Target: Thioredoxin family protein from Microbacterium, sequence: MKIQVVHIDECPNWETTGDRVQAVLGRLGLPDVPVEFVLVETLVDAAAVGFAGSPTVLVDGEDVVPSAGQTTNIACRVYATETGLAGLPSESQIEAGIRARLS
Starting design, an antibody Fv numbered sequentially along each chain: VH: QVQLVQSGAEVKKPGASVKVSCKASGYTFTNYFINWVRQAPGQGLEWMGWIIPRNDKTNYAQKVQGRVTMTADTSTSTAYMDLRSLRSDDTAVYYCARNIDIPRDPSKESIAVWGQGTTVTVSS VL: DIVMTQTPLSLSVTPGQPASISCKSSQSAAKFFGRPVFYWYLQKPGQPPQLLIYEGSKRSSGVPDRFSGSGSGTDFTLKISRVEAEDVGIYYCMQFLNQLFTFGQGTKVEIK

The two are predicted to dock like this:
Amino acid sequence: MKIQVVHIDECPNWETTGDRVQAVLGRLGLPDVPVEFVLVETLVDAAAVGFAGSPTVLVDGEDVVPSAGQTTNIACRVYATETGLAGLPSESQIEAGIRARLS
Amino acid sequence: QVQLVQSGAEVKKPGASVKVSCKASGYTFTNYFINWVRQAPGQGLEWMGWIIPRNDKTNYAQKVQGRVTMTADTSTSTAYMDLRSLRSDDTAVYYCARNIDIPRDPSKESIAVWGQGTTVTVSS
Amino acid sequence: DIVMTQTPLSLSVTPGQPASISCKSSQSAAKFFGRPVFYWYLQKPGQPPQLLIYEGSKRSSGVPDRFSGSGSGTDFTLKISRVEAEDVGIYYCMQFLNQLFTFGQGTKVEIK
């Protein structure tokens, strides 16, 4: 299992998203799962990984909050979380994505 | 200099398959889309799909989904487009194009290079 | 599905006169760092297409400054300030959206 946090620097939530990923991994007993930060520099970079705005969290290449692909600008992403709109996924959204790859 | 050189013309019967090659030179093959575009006689340009040779990721136009496979061989810097179950309306010139990377740095250029085209004729 | 509509479909122009081609899409092109992923191509008779304009308004290397692109969102325009005999061919707009490239239907430019 490999987790990637795909981002652009103009959207500052990528570091906090990484912290949330680590917290979820700790609770699941998976502290050794590698987490990589991937910076998008070109349109080809974005297309290659299925970038859906910053941050995108991928578990083995699959988005933890699936979307209809790139439907808008390659920019900062908005998540519909259980507590409302946010600029990053909730820990429960991240956990659901990780658990989907455990089975 | 950036160059794309395609395989020669093909004549096929309905129901057959065709595989067109596109050999790239003069640039880092893995860093760019390879697009496949066709043009039926007297018609406009029709985008068929792209491949990213870095990871073999593809995306196909709905009209050809299920009949097309695009591949890349990074050891020879060659892209391939395989179109199956050919019909008479697949008669066209088929182009490969290296195109269309938009860099974060706006001072960098975006360069487009097209292959010479490969005529595929499908007739009974 | 994304539809790109060019107008006019055909132009007949006296040499030295201006030409203008409109491209309207059913949805806005993707943006990358605020720049539209939108292109103009020229296909001269018997040749592959060649890139004229990218990012809606930037001229490709070697393209004469009589070519200019403008627009945003769903509406883009290509202008030729003074049409020359070498500008004859079919002009296509193209955009990137939802991982797909889409061409307009083309505008044929001829000399009177």

All structures and binding outcomes described here are computational predictions, not measurements, and none has been tested experimentally.

Trial 1: VH I52F

Scoring VH I52F suggested far poorer binding to the target, so the starting design remained the best design so far. I52 sits in CDR-H2, where it packed against V44, A47 and A48 on one of the target's helices. The model could not place the phenylalanine with any confidence, so its new contacts are unknown. The likely reason is size: a bulky aromatic ring may not fit where a smaller aliphatic side chain had been lying against alanines.

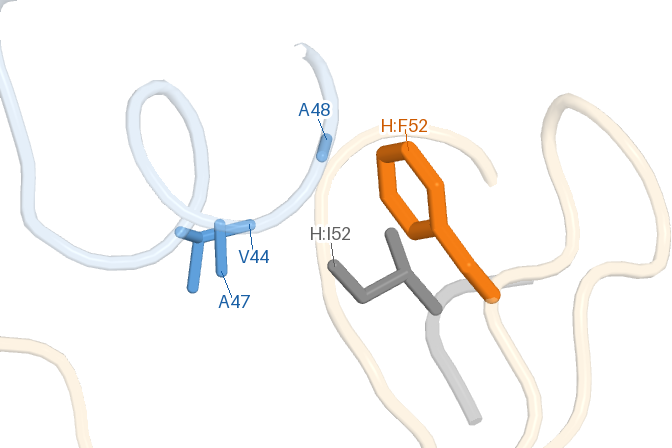
VH I52F beside target residues V44, A47 and A48, with the old side chain in gray, the new one in orange and the target in blue. Each close-up shows one of several predicted models, with close polar atoms joined by dashes; the description keeps to bonds found in a majority of the models.

Trial 2: VH F33D with VL A29V

For VH F33D plus VL A29V, the predicted binding call was weakened relative to the best design so far, and the pair was dropped. In CDR-H1, F33 had packed on the target's L43, V44 and A47; D33 kept only V44. VL position 29, in CDR-L1, stayed at the edge of the interface, shifting from slight contact with N73 to slight contact with T72. The whole pose moved, and VH W50 and I52 lost their packing on A47. A charged aspartate is probably a poor match for this greasy patch, though the two substitutions were not separated.

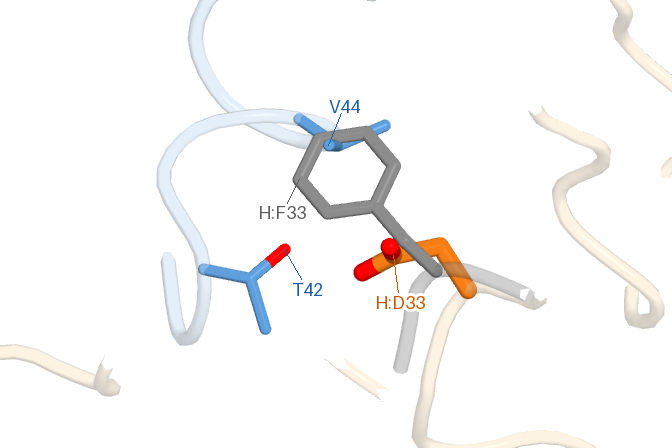
VH F33D near target residues T42 and V44, with the old binder laid onto the new pose.

Trial 3: VH P103L with VL F32Q

The complex between the target and the VH P103L, VL F32Q variant was predicted to bind much less tightly than the best design so far, which stayed in place. P103, in CDR-H3, had only grazed the target's E41 and T42. F32, in CDR-L1, had been far busier, packing on V40, E41, T42, L43 and I74. Neither new side chain could be positioned reliably. Glutamine is polar and lacks the aromatic ring that covered those residues, which may account for much of the drop, but P103L could also have contributed.

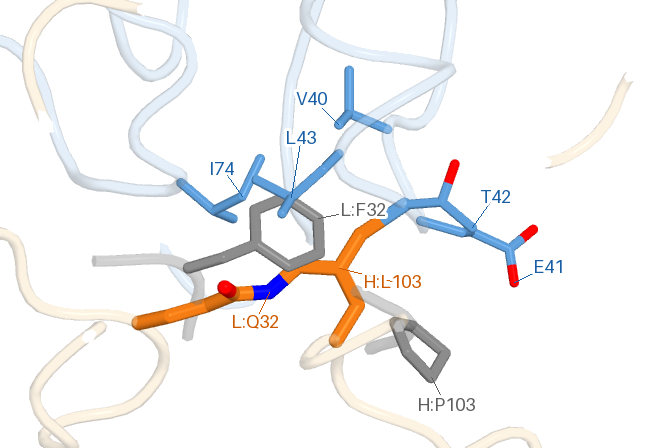
VL F32Q and VH P103L near target residues V40, E41, T42, L43 and I74.

Trial 4: VL F33H with VL F96L

Scoring VL F33H together with VL F96L suggested far poorer binding to the target, and the pair was not kept. F33, in CDR-L1, had packed on the target's I8 and E10, while F96, in CDR-L3, had packed on L43. The modelled positions of both replacements were too uncertain to read contacts from. Histidine is more polar than phenylalanine and leucine has no aromatic ring, so each substitution gave up something that may have mattered. The result does not say which cost more.

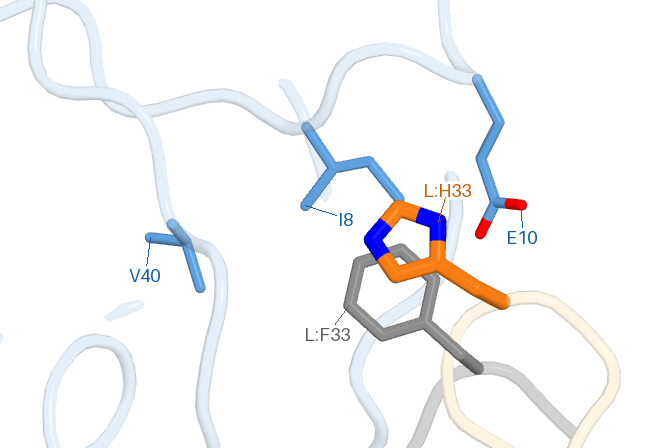
VL F33H near target residues I8, E10 and V40.

Trial 5: VH F33W with VH N55L

For VH F33W plus VH N55L, the predicted binding call was weakened relative to the best design so far, which was retained. W33 still packed on the target's L43, V44 and A47, just as F33 had. The clearer change was in CDR-H2, where the side chain of N55 had hydrogen-bonded to the backbone of A48 and L55 merely brushed that residue. Leucine cannot form a side-chain hydrogen bond, a plausible source of the loss, though the larger ring at 33 may also have played a part. VH K57 did pick up a bond to the A48 backbone, evidently without making up the difference.

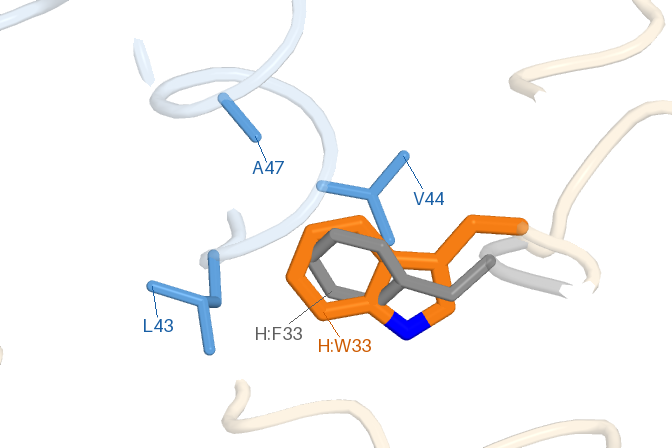
VH F33W against target residues L43, V44 and A47.

Trial 6: VH K57R with VL K31S

The complex between the target and the VH K57R, VL K31S variant was predicted to bind about as tightly as the best design so far, so nothing was carried forward. In CDR-H2, R57 reproduced what K57 had done: a side-chain hydrogen bond to the backbone of the target's A47, and packing on A48. In CDR-L1, S31 kept the backbone pairing with I74 but gave up the backbone hydrogen bond to N73. Arginine and lysine are both long and positively charged, which probably explains the easy exchange at 57.

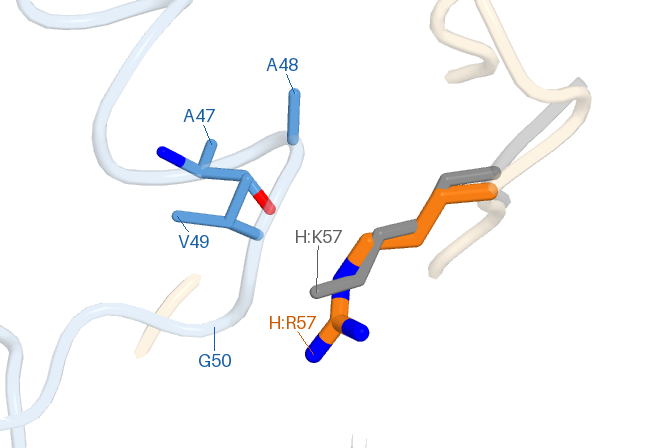
VH K57R near target residues A47, A48, V49 and G50.

Trial 7: VH F33Y with VH D101N

Scoring VH F33Y with VH D101N suggested poorer binding to the target, and the best design so far was unchanged. Y33 kept its packing on the target's V44 and A47 but lost L43. In CDR-H3, N101 held on to D101's packing on T42 and V44 and its side-chain bonds to the backbone of L43 and V44, and even added a hydrogen bond to T42. Elsewhere, VH W50 and VL Q99 both lost their packing on A47. Tyrosine's added hydroxyl may sit less comfortably in a hydrophobic patch, but the trial cannot assign blame between the two substitutions.

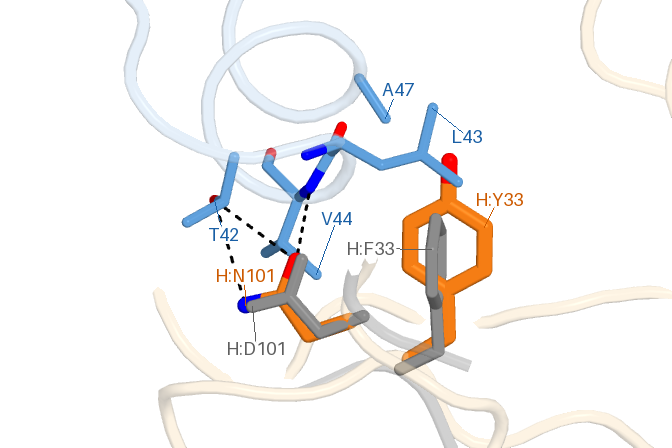
VH F33Y and VH D101N near target residues T42, L43, V44 and A47.

Trial 8: VH R54Y

For VH R54Y, made alone, the predicted binding call was weakened relative to the best design so far, and the substitution was discarded. R54, in CDR-H2, had formed a salt bridge with the target's D45. The tyrosine had no dependable position in the model. Whatever its true placement, tyrosine carries no positive charge to pair with D45, and that is the likeliest reason for the loss.

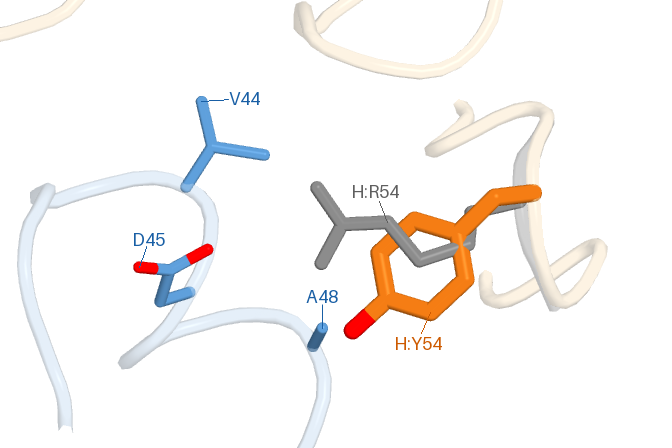
VH R54Y near target residues V44, D45 and A48.

Trial 9: VL N98T

The complex between the target and the VL N98T variant was predicted to bind about as tightly as the best design so far, which therefore stayed as it was. N98, in CDR-L3, had only skimmed the target's Q70 and T71, and T98 made no lasting contact at all. With so little at stake there, a swap between two small polar side chains would be expected to change little.

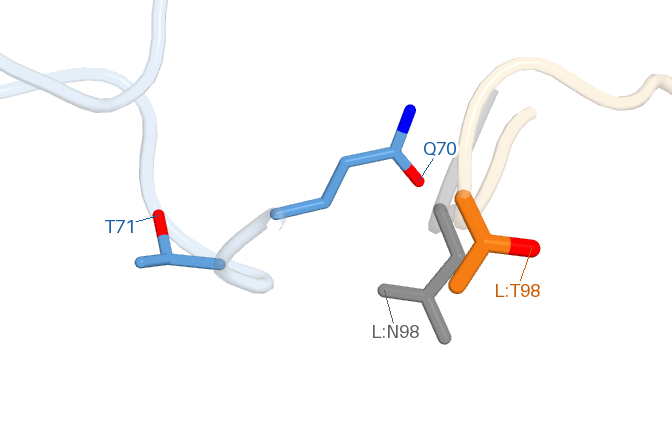
VL N98T near target residues Q70 and T71.

Trial 10: VL A30L with VL K31I

Scoring VL A30L with VL K31I suggested better binding to the target, and this variant became the best design so far. Both positions are in CDR-L1. A30 had hardly met the target's N73, whereas L30 packed on T72 and I74. K31 had used only its backbone, bonding to N73 and I74; I31 paired through its backbone with T72 and I74 and also packed its side chain on N73. The extra hydrophobic surface against this loop probably helped, although the share owed to each substitution is unknown.

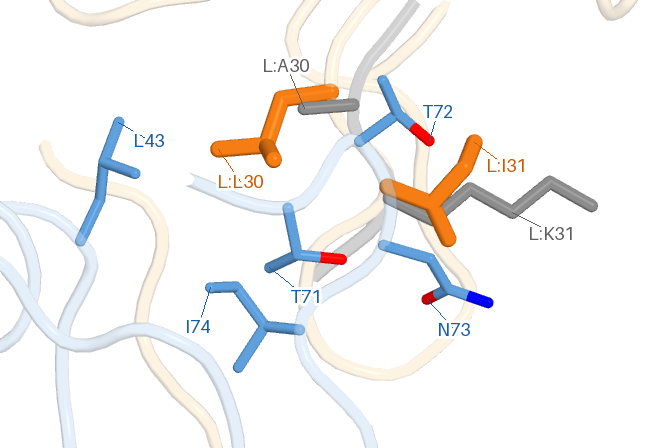
VL A30L and VL K31I near target residues L43, T71, T72, N73 and I74.

Trial 11: VL L30P with VL F96P

For VL L30P plus VL F96P, the predicted binding call was greatly weakened relative to the best design so far, and neither was kept. P30 lost the packing on the target's T72 and I74 and was left with a glancing touch on N73. P96 no longer held the contact with L43 that F96 had made. The damage reached the heavy chain, where I102 lost both its packing on L43 and its backbone pairing with it. Proline is smaller than either residue it replaced and stiffens the backbone, so both substitutions may have contributed.

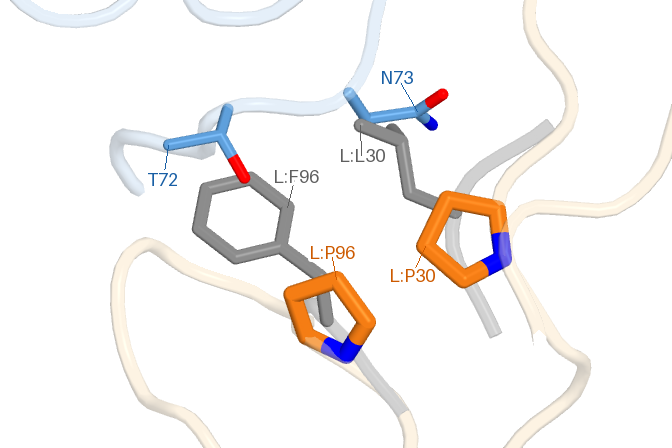
VL L30P and VL F96P near target residues T72 and N73, with the old binder laid onto the new pose.

Trial 12: VH Y32F with VL A29S

The complex between the target and the VH Y32F, VL A29S variant was predicted to bind about as tightly as the best design so far, so neither substitution was carried forward. Y32, in CDR-H1, had just reached the target's V44, and F32 did the same. S29 in CDR-L1 kept A29's light contact with T72. VL F33 gained packing on F51, with no visible benefit. Phenylalanine preserves the aromatic ring of tyrosine, which suggests the hydroxyl at 32 was dispensable.

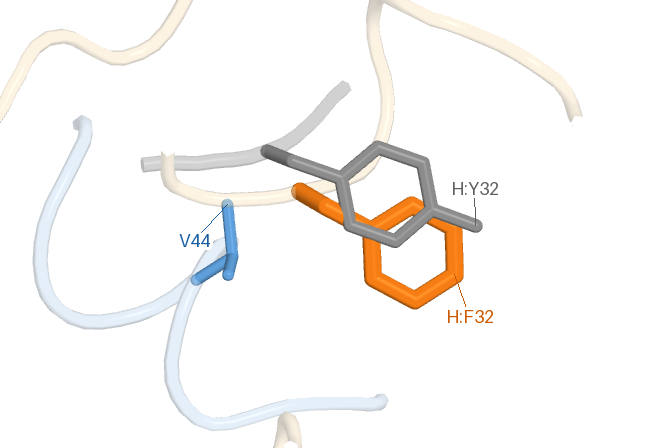
VH Y32F near target residue V44.

Trial 13: VH I52M with VH K57Q

Scoring VH I52M with VH K57Q suggested far poorer binding to the target, and the best design so far stood. I52 had packed on the target's V44, A47 and A48; the side chain of K57 had bonded to the backbone of A47 and packed on A48. Neither replacement settled into a trustworthy position. Methionine is longer and more flexible than isoleucine, and glutamine lacks lysine's charge. Either could have hurt, and the pair leaves the question open.

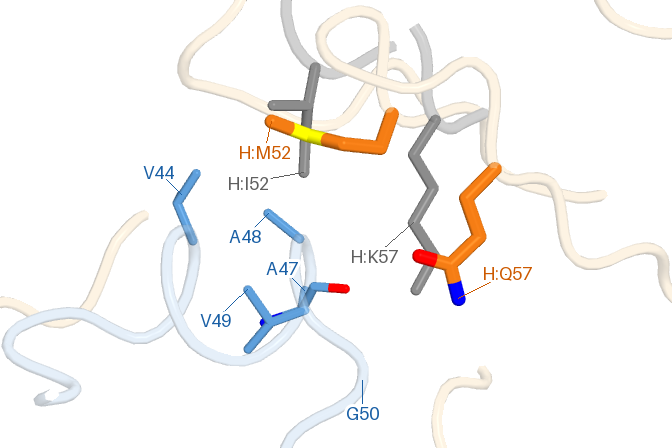
VH I52M and VH K57Q near target residues V44, A47, A48, V49 and G50.

Trial 14: VH K57R

For VH K57R, this time alone, the predicted binding call was unchanged relative to the best design so far, and the lysine stayed. R57 again bonded through its side chain to the backbone of the target's A47 and packed on A48, exactly as K57 had. The shared positive charge and similar length probably make the two interchangeable here.

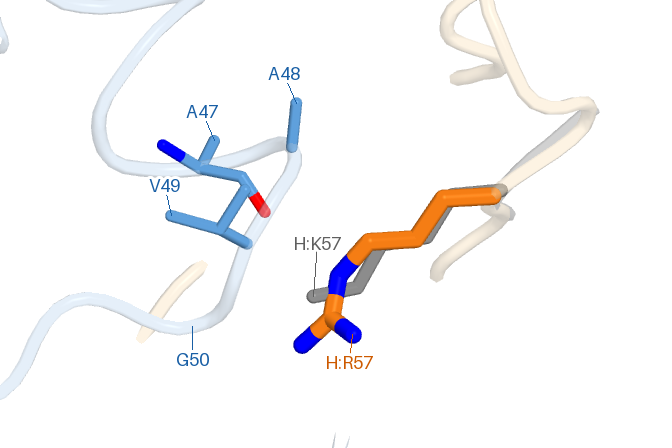
VH K57R near target residues A47, A48, V49 and G50.

Trial 15: VH I111T

The complex between the target and the VH I111T variant was predicted to bind more tightly than the best design so far, and T111 was carried forward. Position 111 lies in CDR-H3 but had no steady contact with the target before or after. Elsewhere, the side chain of VH R104 gained a hydrogen bond to the backbone of the target's V40, and VL F33 gained packing on F51. The latter had also appeared in the Y32F variant without a gain. The contacts do not clearly explain this improvement.

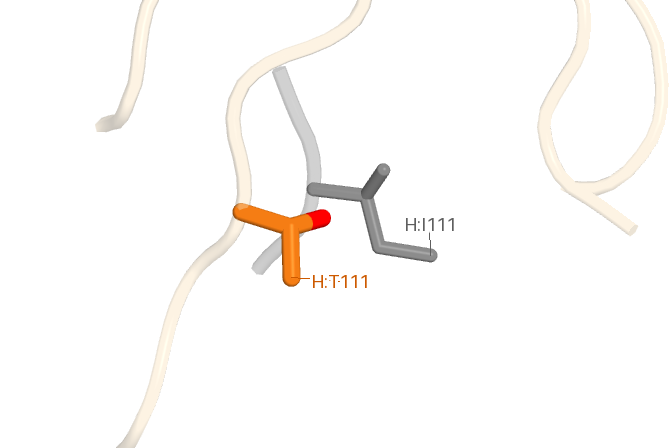
VH I111T, with no target residue close enough to be drawn.

Trial 16: VH R54H with VH K57L

Scoring VH R54H with VH K57L suggested far poorer binding to the target, and both were dropped. R54 had held its salt bridge with the target's D45, and K57 its side-chain bond to the backbone of A47 and its packing on A48. The model gave no reliable placement for H54 or L57. Histidine is usually uncharged at neutral pH and leucine always is, so weaker charge pairing with D45 is a likely factor, with the individual costs unresolved.

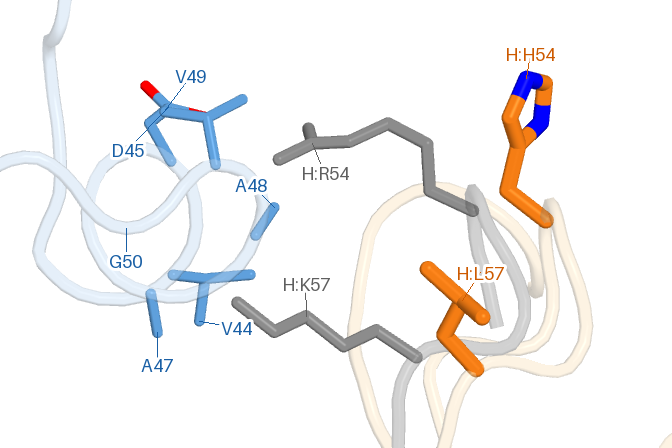
VH R54H and VH K57L near target residues V44, D45, A47, A48, V49 and G50, with the variant laid onto the earlier design's pose.

Trial 17: VH R104L

For VH R104L, the predicted binding call was improved relative to the best design so far, and L104 was carried forward. In CDR-H3, R104 had made a salt bridge with the target's E10 and a side-chain bond to the backbone of V40. L104 gave up both, yet kept the packing on I8 and E41 and the backbone pairing with E41. VL F32 also gained packing on A46. A hydrophobic side chain may simply suit the neighborhood of I8 better than a charged one.

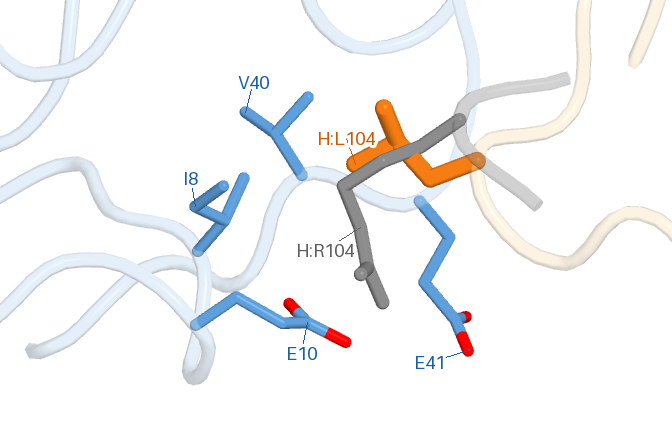
VH R104L near target residues I8, E10, V40 and E41.

Trial 18: VH Y32L

The complex between the target and the VH Y32L variant was predicted to bind much less tightly than the best design so far, which was kept. Y32 had only lightly touched the target's V44, and L32 could not be placed with confidence. So slight a contact does not explain so large a drop. Since phenylalanine had been tolerated here, the missing aromatic ring is the probable cause.

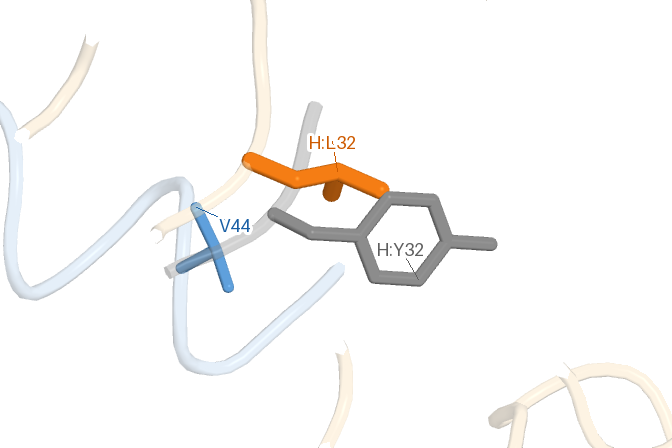
VH Y32L near target residue V44, with the variant laid onto the earlier design's pose.

The final design

The overall best was the R104L variant, which combined VL A30L and K31I with VH I111T and R104L. It was predicted to bind far better than the starting design, with a confidently modelled interface.

Final design: VH: QVQLVQSGAEVKKPGASVKVSCKASGYTFTNYFINWVRQAPGQGLEWMGWIIPRNDKTNYAQKVQGRVTMTADTSTSTAYMDLRSLRSDDTAVYYCARNIDIPLDPSKESTAVWGQGTTVTVSS VL: DIVMTQTPLSLSVTPGQPASISCKSSQSALIFFGRPVFYWYLQKPGQPPQLLIYEGSKRSSGVPDRFSGSGSGTDFTLKISRVEAEDVGIYYCMQFLNQLFTFGQGTKVEIK

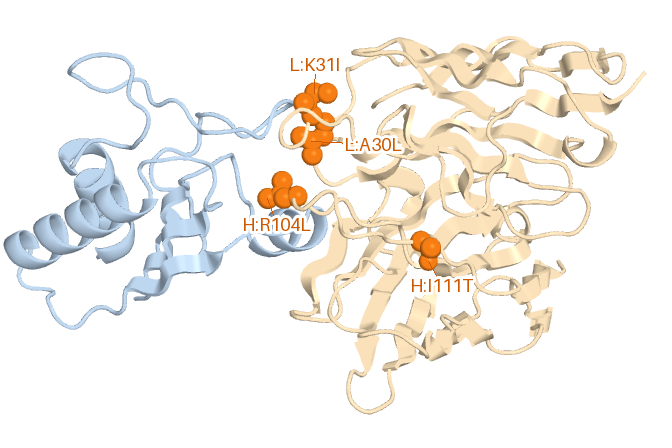
The whole final complex, with the target in pale blue, the binder in pale orange and the side chains that differ from the start as orange spheres.

What this target wants from a binder

The predictions favor a mostly hydrophobic surface against the target's L43 to A48 helix, with a positive charge to meet D45. In VH, they favor keeping isoleucine at 52, where phenylalanine alone fared far worse and methionine failed in a pair. They favor arginine at 54 to pair with D45, and lysine or arginine at 57; glutamine and leucine at 57 appeared only in poor pairs. Asparagine at 55, which bonds to the backbone of A48, is worth keeping, though leucine there was tried only alongside F33W. An aromatic residue at 32 looks important, and either tyrosine or phenylalanine served. Phenylalanine is the safest choice at 33, though its three alternatives were all tested alongside other changes.

Charge was not useful everywhere. At VH 104, leucine was favored over arginine despite the lost salt bridge, so a new charged contact should not be assumed to pay.

In VL, the predictions favor hydrophobic side chains at 30 and 31 against the loop from T72 to I74, and they argue against proline at 30, though it was tried only with F96P. Phenylalanines at 32, 33 and 96 are best left alone: every variant that changed one was predicted to be far worse, though always in combination. VL 98 appears to matter little. VH T111 is worth keeping, even though the contacts do not show why it helped.